# Side-chain substitutions in a minibinder against a UPF0149 family protein

A loop methionine, hydrophobic and flexible among many acidic residues, was the most distinctive feature of the site studied here. It belonged to the target, a UPF0149 family protein from Pseudomonadota, which was paired with a 64-residue, three-helix minibinder. All structures and binding effects described below were inferred by computation, and none was measured.

Target sequence: MLSVSFPELEDTLAEAGSPTEAAEAHGTLCGALCAQAPLRFEAWLEELLEDGEGQSEQTREVLLTVFRQTSEHLSGDGMQFAPLLPDDDEPLVGRTSALAHWCEGFLYGLGAGGLTSLDALPGEVGEVVRDFSEISRAGGGDGEATETDEQAYAELVEYIRVGVQLVYDELAPPAQCPATVLPGSLTPPA

Starting binder sequence: MKLSKEEIIKALEEYKELNGEDGKRLYEIWKKDIEEEIEPEDLSPIFYKAVRILIKLQKKRRRR

Predicted starting complex, target first:
């Protein structure tokens, strides 16, 4: 899929001093791409490296590779997109945590891309977004891994794979909505 | 809106061919569930939703 592995992105972000974990970083990219394609690389980079720390050429090259390949997978016809997650040989608790963080990043990226209230999105797109919200909140460690838990994880990953592609296909036109559409509010203010 | 077993199997076969080893592994997992379940309604809700979306995506790409 991507030429950058999950551990490679994780090491890159840690070395750069980013507070963002690899799964969350990739989720944020995907959400932002869905809400605002085309997306500037620097917009995503600024979310990861807010104070400019850790911008070595190697760091920038790794991040640019993830950005370009993810963008190409979502905009292409081949259905190549996949969320960047720990390898299937890794413990389920770590994979499940990463999955929740990925979904949290995705929702953040949608909001940062200027979408209105995510809860009000209609149709299957809204259903996917609400399901991702459920997944992001279920990211507490579960105790014991079983064969049923492995299958449930695999099904969630595939749901994300097709769900993100659906959201991208439905939302990511380059056309700008009228500026009167407000970004989503997190809470009703006083 | 109900999917038949035949529709599900067809979608998963096409998905397997497009996604290489990942598609093949996931096809085997989902095929096992279908063989052990009599009705699509007895599948996990997340799996059912994923397949429904997959079918929609496949249809759109055939028309491009």
């Amino acid at each position: 899929m991507l030429s950058v592995s999950f551990p490679e992105l994780e090491d890159t972000l840690a070395e750069a001093g980013s507070p963002t974990e690899a799964a969350e970083a990739h989720g944020t990219l995907c959400g932002a791409l869905c809400a605002q394609a085309p997306l500037r690389f620097e917009a995503w980079l600024e979310e990861l490296l807010e104070d400019g720390e850790g911008q070595s050429e190697q760091t920038r090259e790794v991040l640019l590779t993830v950005f370009r390949q993810t963008s190409e997978h979502l905009s292409g016809d081949g259905m190549q997109f996949a969320p960047l997650l720990p390898d299937d040989d890794e413990p389920l608790v770590g994979r499940t945590s990463a999955l929740a963080h990925w979904c949290e990043g995705f929702l953040y990226g949608l909001g940062a891309g200027g979408l209105t209230s995510l809860d009000a999105l209609p149709g299957e797109v809204g259903e996917v977004v609400r399901d991702f919200s459920e997944i992001s909140r279920a990211g507490g460690g579960d105790g014991e891994a079983t064969e049923t838990d492995e299958q449930a994880y695999a099904e969630l990953v595939e749901y994300i794979r097709v769900g993100v592609q659906l959201v991208y296909d439905e939302l990511a036109p380059p056309a700008q909505c009228p500026a009167t559409v407000l970004p989503g509010s997190l809470t009703p203010p006083a | 809106m109900k999917l038949s077993k035949e529709e599900i199997i067809k979608a998963l076969e096409e998905y397997k061919e497009l996604n290489g080893e990942d598609g093949k592994r996931l096809y085997e997992i989902w095929k096992k569930d279908i063989e052990e379940e009599i009705e699509p309604e007895d599948l996990s809700p997340i799996f059912y939703k994923a397949v429904r979306i997959l079918i929609k995506l496949q249809k759109k790409r055939r028309r491009r």

In the starting model, binder helix 3 lay along the target's Glu155, Tyr159, Val162 and Leu166 and reached its loop methionine, Met79. Each design was made from, and compared with, the best sequence so far, termed the incumbent.

## 1. L26K, D33N and K49Y

Should L26K, D33N and K49Y be adopted, the prediction ran, the target would be held far more weakly. No reliable binding arrangement emerged, so the new contacts were unknown. Binder Leu26 had rested against target Glu158, Asp33 had hydrogen-bonded to target Gln151, and Lys49 had formed salt bridges with target Glu127 and Asp131. Removing the lysine's charge was a plausible cause, but it was not tested alone.

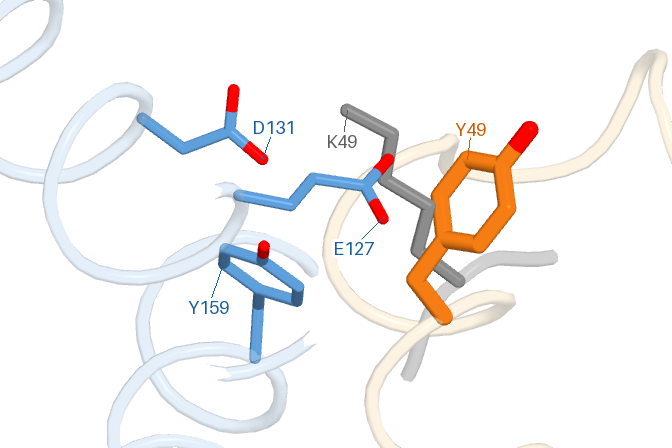
K49Y is laid onto the earlier design's pose, with the old side chain gray, the new one orange, and target Glu127, Asp131 and Tyr159 blue. Throughout, dashed lines are the polar contacts of just the one model drawn; the text follows the consensus of the predictions, so the two can differ.

## 2. L26F and I53L

Once L26F and I53L were introduced, the binder was predicted to bind about as before. Phe26 kept the contact with target Glu158, while Leu53 retained target Leu166 and exchanged Val162 for Glu124 and Tyr159. Both positions apparently tolerated another hydrophobic residue, and the starting sequence remained the incumbent.

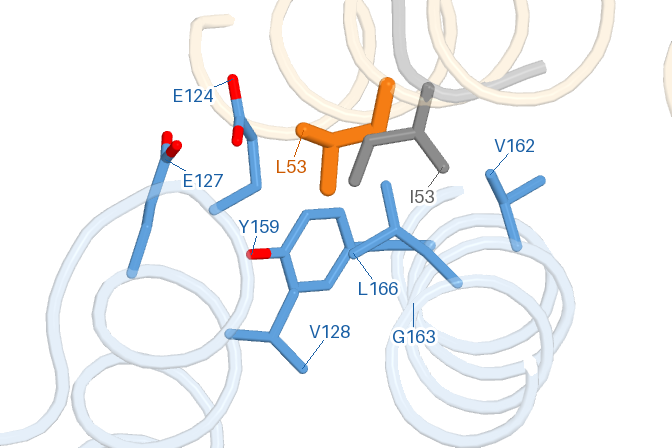
I53L is shown among target residues including Glu124, Tyr159, Val162 and Leu166.

## 3. I46Y, I53L and L57E

When it came to I46Y, I53L and L57E, modelled binding got worse. Tyr46 reached target Asp131 and Ile135 but left Glu155, and Leu53 sat as in design 2. Leu57 had nestled among target Met79, Val162, Gln165 and Leu166, whereas glutamate lost Val162 and Gln165 and approached Asp169. A carboxylate in a hydrophobic patch beside another acid was probably unfavorable, although the tyrosine may have contributed.

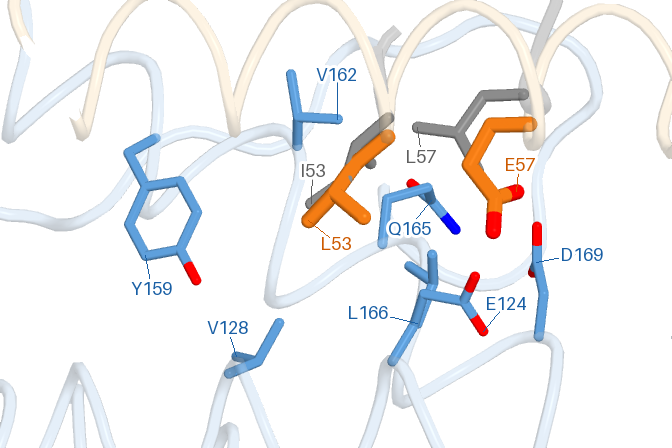
I53L and L57E are shown with target residues including Tyr159, Val162, Leu166 and Asp169.

## 4. K24L, E36K and V51I

With K24L, E36K and V51I, predicted engagement with the target remained roughly steady. None of these binder positions touched the target consistently, before or after substitution. Binder Trp30 lost its contact with target Glu158 at no evident cost, and the incumbent stood.

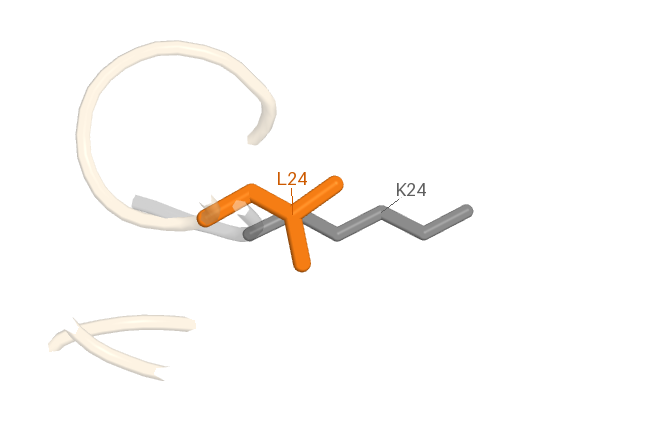
K24L is shown with no target residue near enough to draw.

## 5. I9Q and I46T

With I9Q and I46T adopted, the target was expected to be held far more tightly, and this design became the incumbent. Position 9, in helix 1, made no lasting target contact, and Thr46 in helix 3 met the same target residues as isoleucine had: Glu155, Leu156 and Tyr159.

Elsewhere, binder Asn19 gained a hydrogen bond to the backbone of target Gly78, and binder Asp22 and Arg25 settled against target Arg161 and Glu158, respectively. Binder Tyr15 lost its hydrogen bonds to that pair. The smaller, more polar threonine may have let the binder seat differently, but neither substitution could be credited alone.

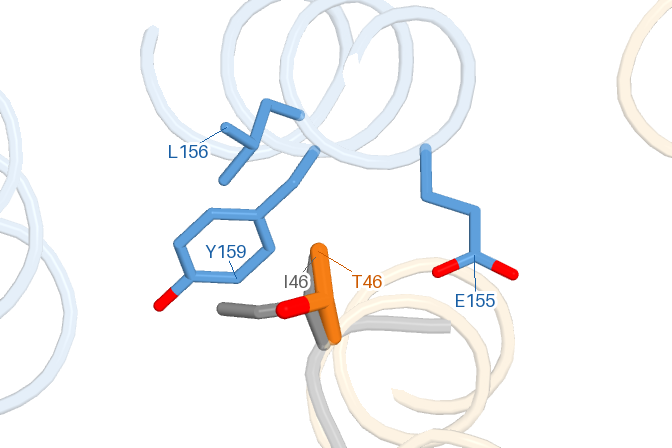
I46T is shown with target Glu155, Leu156 and Tyr159.

## 6. Y15A

Once Y15A was made, the binder bound more loosely in the prediction, so tyrosine was kept. Its ring, on helix 1, had lain against target Met79, a contact alanine could not maintain. Binder Asn19 also lost its hydrogen bonds to the backbone of target Gly78 and Met79, and binder Leu54 left Met79. The ring thus seemed to support a wider grip on the loop.

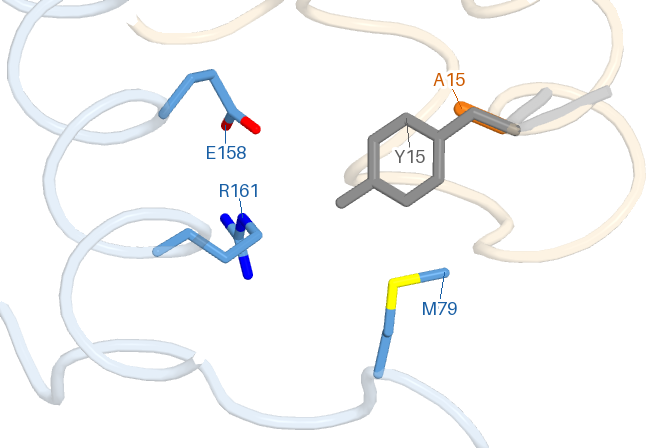
Y15A is shown with target Met79, Glu158 and Arg161.

## 7. D33Y

As for D33Y, computed binding got better, and the substitution was carried forward. Asp33 in helix 2 had only grazed target Gln151, whereas tyrosine hydrogen-bonded to both Gln151 and Glu155. Binder Arg64 also gained a salt bridge with target Asp77. A long, neutral hydrogen-bond donor presumably suited this acidic surface better than a short carboxylate.

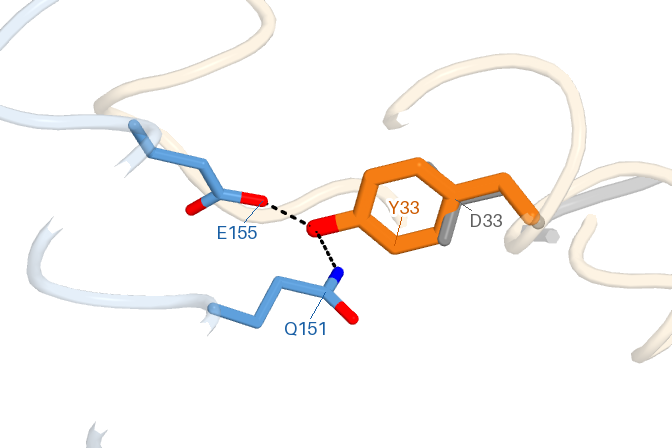
D33Y is shown with target Gln151 and Glu155.

## 8. D22W and I53Y

With D22W and I53Y, engagement was predicted to fade, and neither was kept. Trp22 gave up the aspartate's salt bridge with target Arg161 but added contacts with target Met1, Gln80 and Ala82, including a backbone hydrogen bond to Gln80. Tyr53 left target Val162, reached Glu124 and Val128, and hydrogen-bonded to Glu127. Despite the broader contact, one or both rings may have been too bulky.

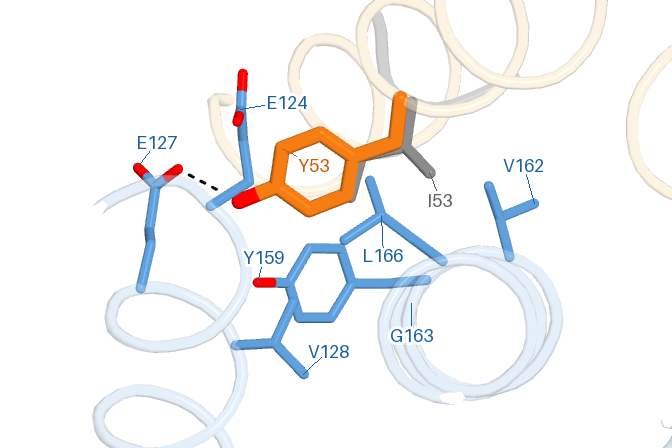
I53Y is shown among target residues including Glu124, Glu127, Val128, Tyr159 and Val162.

## 9. W30Y

Should W30Y be adopted, the model suggested, the target would be held about equally tightly. Neither aromatic residue at this helix 2 position made a persistent target contact, consistent with the neutral result. The incumbent kept tryptophan.

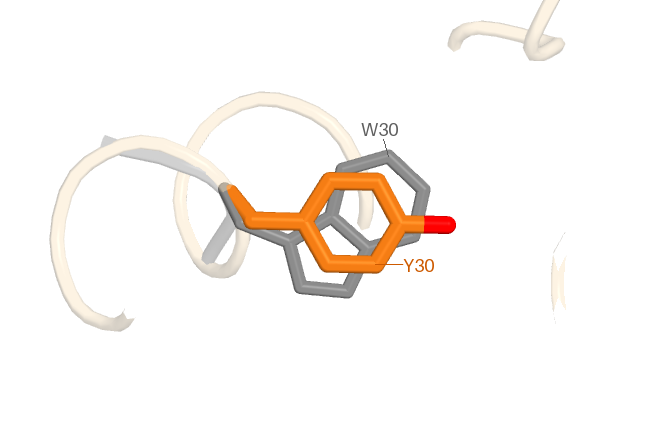
W30Y is shown with no target residue within drawing distance.

## 10. L26S, T46M and R61Q

Once L26S, T46M and R61Q were introduced, the binder was predicted to bind far more loosely. Gln61 kept a hydrogen bond to the backbone of target Asp77 but lost arginine's packing against target Met79 and its salt bridge with Asp169. Met46 lost target Glu155, while Ser26 added a hydrogen bond to target Glu158. Binder Asp22 also parted from target Arg161. Losing the arginine's link between the target's loop and helix was a likely cost, though the effects could not be separated.

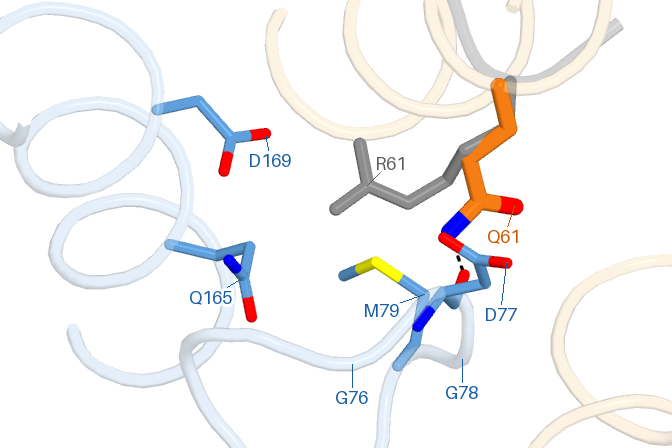
R61Q is shown with target residues including Asp77, Met79 and Asp169.

## 11. F47N and R64N

When it came to F47N and R64N, predicted binding got much worse. Asn47 still touched target Glu155, as phenylalanine had, and even hydrogen-bonded to it. At the binder's C-terminus, Asn64 lost the salt bridge and packing with target Asp77. The new hydrogen bond apparently could not make up for the missing ring, the missing charge, or both.

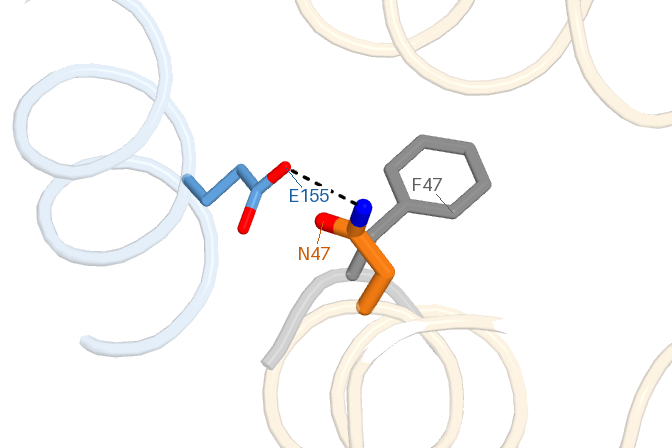
F47N is shown with target Glu155.

## 12. R25F and L54E

With R25F and L54E, modelled engagement faded sharply. Phe25 removed a positive charge near target Arg161 but traded contact with Glu158 for Ala154. Leu54 had leaned on target Met79, which glutamate only brushed, and binder Asn19 lost its hydrogen bonds to the target loop. Placing a charge beside the methionine may have unsettled this region, although R25F could also have been responsible.

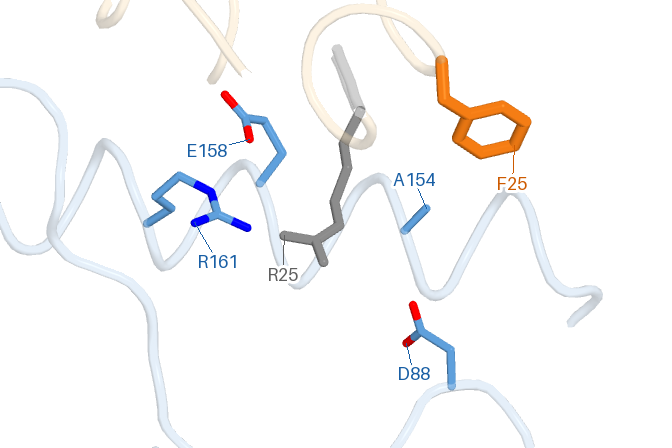
R25F is shown with target Asp88, Ala154, Glu158 and Arg161.

## 13. S4T, D22Y and Q58L

With S4T, D22Y and Q58L adopted, the target was predicted to be held more tightly, and all three entered the incumbent. Tyr22 in helix 2 forfeited the salt bridge with target Arg161, but lay against Gln80, Ala82 and Arg161 and hydrogen-bonded to the Gln80 backbone. Binder Leu18 gained contact with target Gly78 and Met79. Since Thr4 and Leu58 made no stable target contact, tyrosine was the likeliest contributor, though it was not isolated.

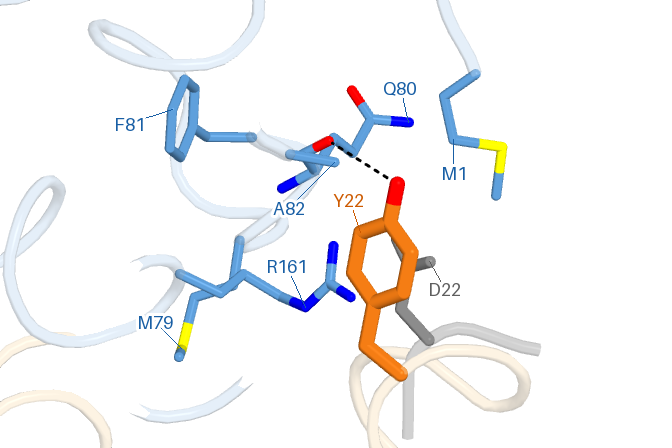
D22Y is shown with target residues including Met79, Gln80, Ala82 and Arg161.

## 14. Y22D and T46Y

Once Y22D and T46Y were made, the binder was expected to bind more loosely. Asp22 recovered its salt bridge with target Arg161 but lost Gln80 and Ala82, and binder Leu18 withdrew from the loop. Tyr46 again exchanged target Glu155 for Asp131. The result was compatible with a preference for tyrosine at position 22, a small residue at 46, or both.

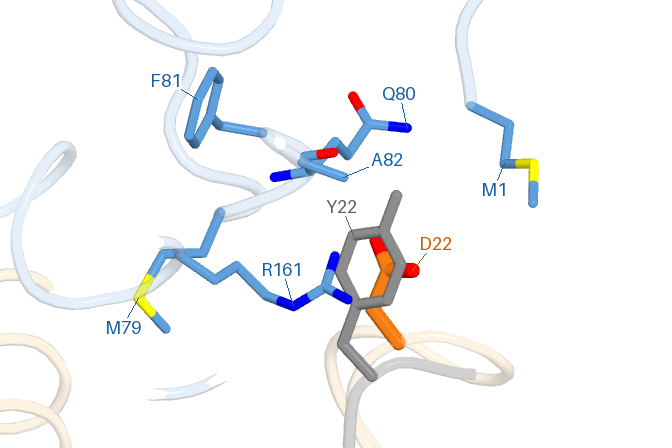
Y22D is shown with target residues including Met79, Gln80, Ala82 and Arg161.

## 15. F47H

As for F47H, computed binding got far worse. Histidine preserved the contact with target Glu155, yet binder Leu18 lost target Gly78 and binder Tyr22 lost its hydrogen bond to target Gln80. The local contacts did not explain so large an effect. Phenylalanine may have helped hold the binder's helices in place, a role that the more polar histidine and asparagine would both fill poorly.

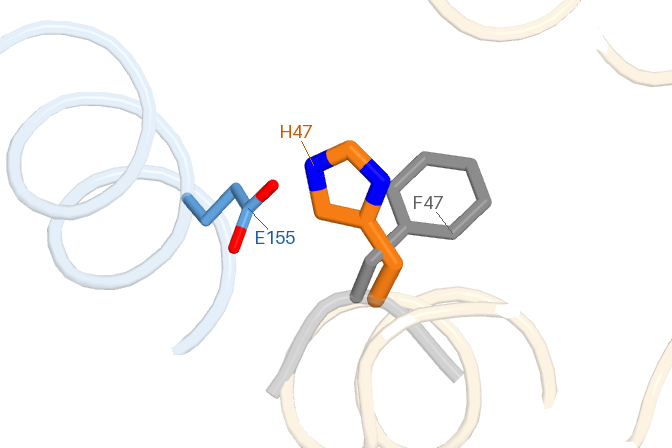
F47H is shown with target Glu155.

## 16. R52N

The R52N variant's predicted engagement remained essentially steady. Arginine and asparagine alike only skimmed target Glu124 from helix 3, suggesting that this charge contributed little. The incumbent was retained.

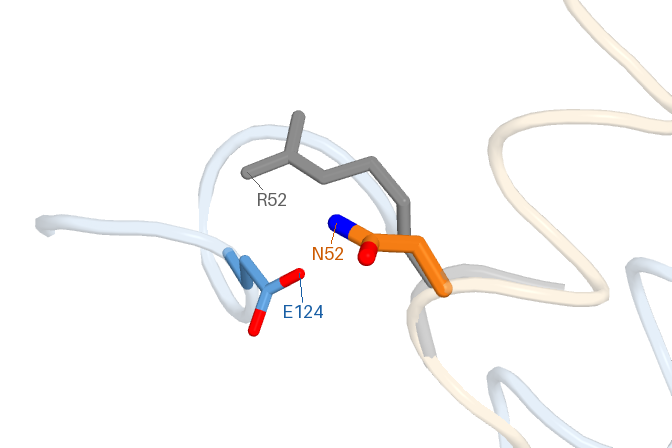
R52N is shown with target Glu124.

## 17. L18A, N19D and E21G

Should L18A, N19D and E21G be adopted, the computation indicated, the target would be held more weakly. Ala18 lost leucine's packing against target Gly78 and Met79, Asp19 lost the hydrogen bonds to their backbone, and Gly21 lost target Met1. Unlike asparagine, a charged aspartate side chain cannot donate a hydrogen bond, which offered one explanation. The reduced packing, or glycine's flexibility in helix 2, could also have mattered.

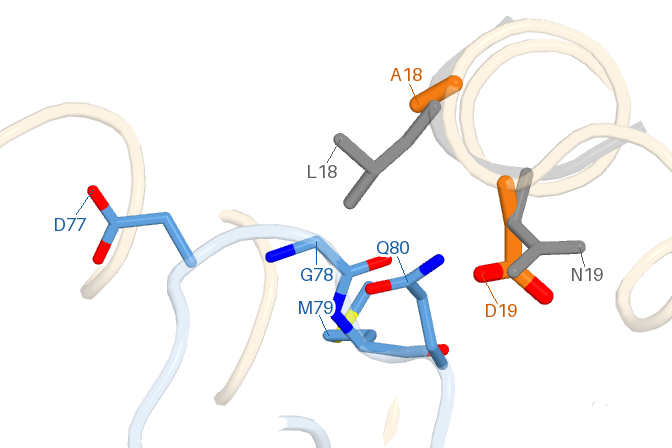
N19D and L18A are shown with target Asp77, Gly78, Met79 and Gln80.

## 18. R52K

Once R52K was introduced, the binder was predicted to bind much as before, and the incumbent stayed. Lysine had the same marginal contact with target Glu124 as arginine, again suggesting a peripheral position.

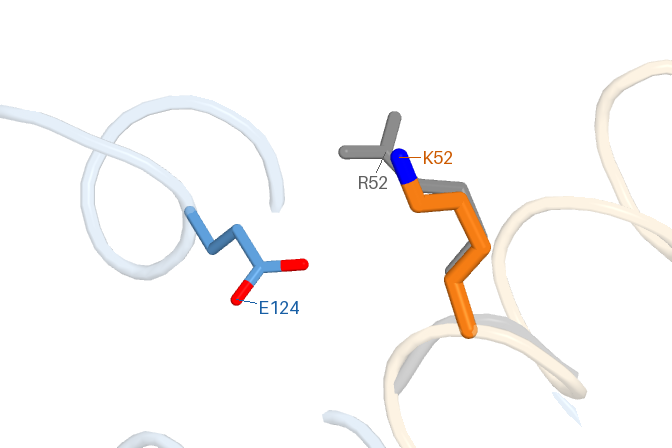
R52K is shown with target Glu124.

## The resulting binder and the target's preferences

Design 13 was the best overall, with far better predicted binding than the starting sequence. It carried S4T, I9Q, D22Y, D33Y, I46T and Q58L.

Final binder sequence: MKLTKEEIQKALEEYKELNGEYGKRLYEIWKKYIEEEIEPEDLSPTFYKAVRILIKLLKKRRRR

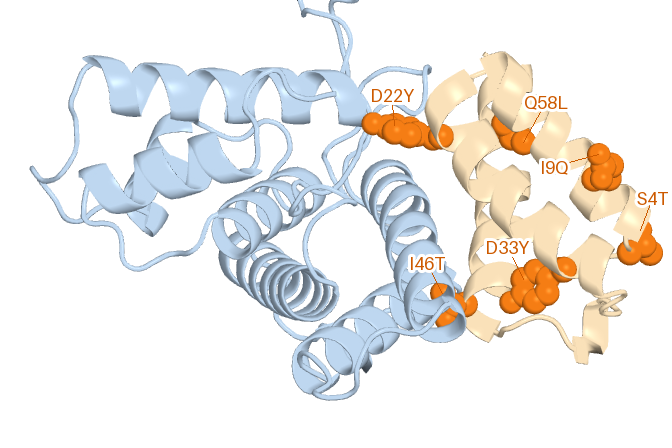
The whole final complex is shown with the target pale blue, the binder pale orange, and side chains that differ from the start as orange spheres.

The predictions favored a binder that covered the target's helical face while gripping its Met79 loop. Single substitutions gave the clearest evidence, supporting binder Tyr15 against target Met79, and binder Tyr33 and Phe47 at target Glu155. Combined substitutions pointed more tentatively to binder Leu18, Asn19 and Tyr22 along the loop, a small threonine at 46, and aliphatic residues at 53, 54 and 57. Around these, binder Lys49, Arg61 and Arg64 supplied positive charges for target Glu127 and Asp131, Asp169, and Asp77, respectively.

Binder positions 24, 30, 36, 51 and 52 appeared tolerant of the substitutions tried. The predictions argued against shortening Tyr15 or making position 47 polar and, less certainly, against bulky residues at 46, acids at 19, 54 or 57, and removal of the basic side chains paired with the target's acids.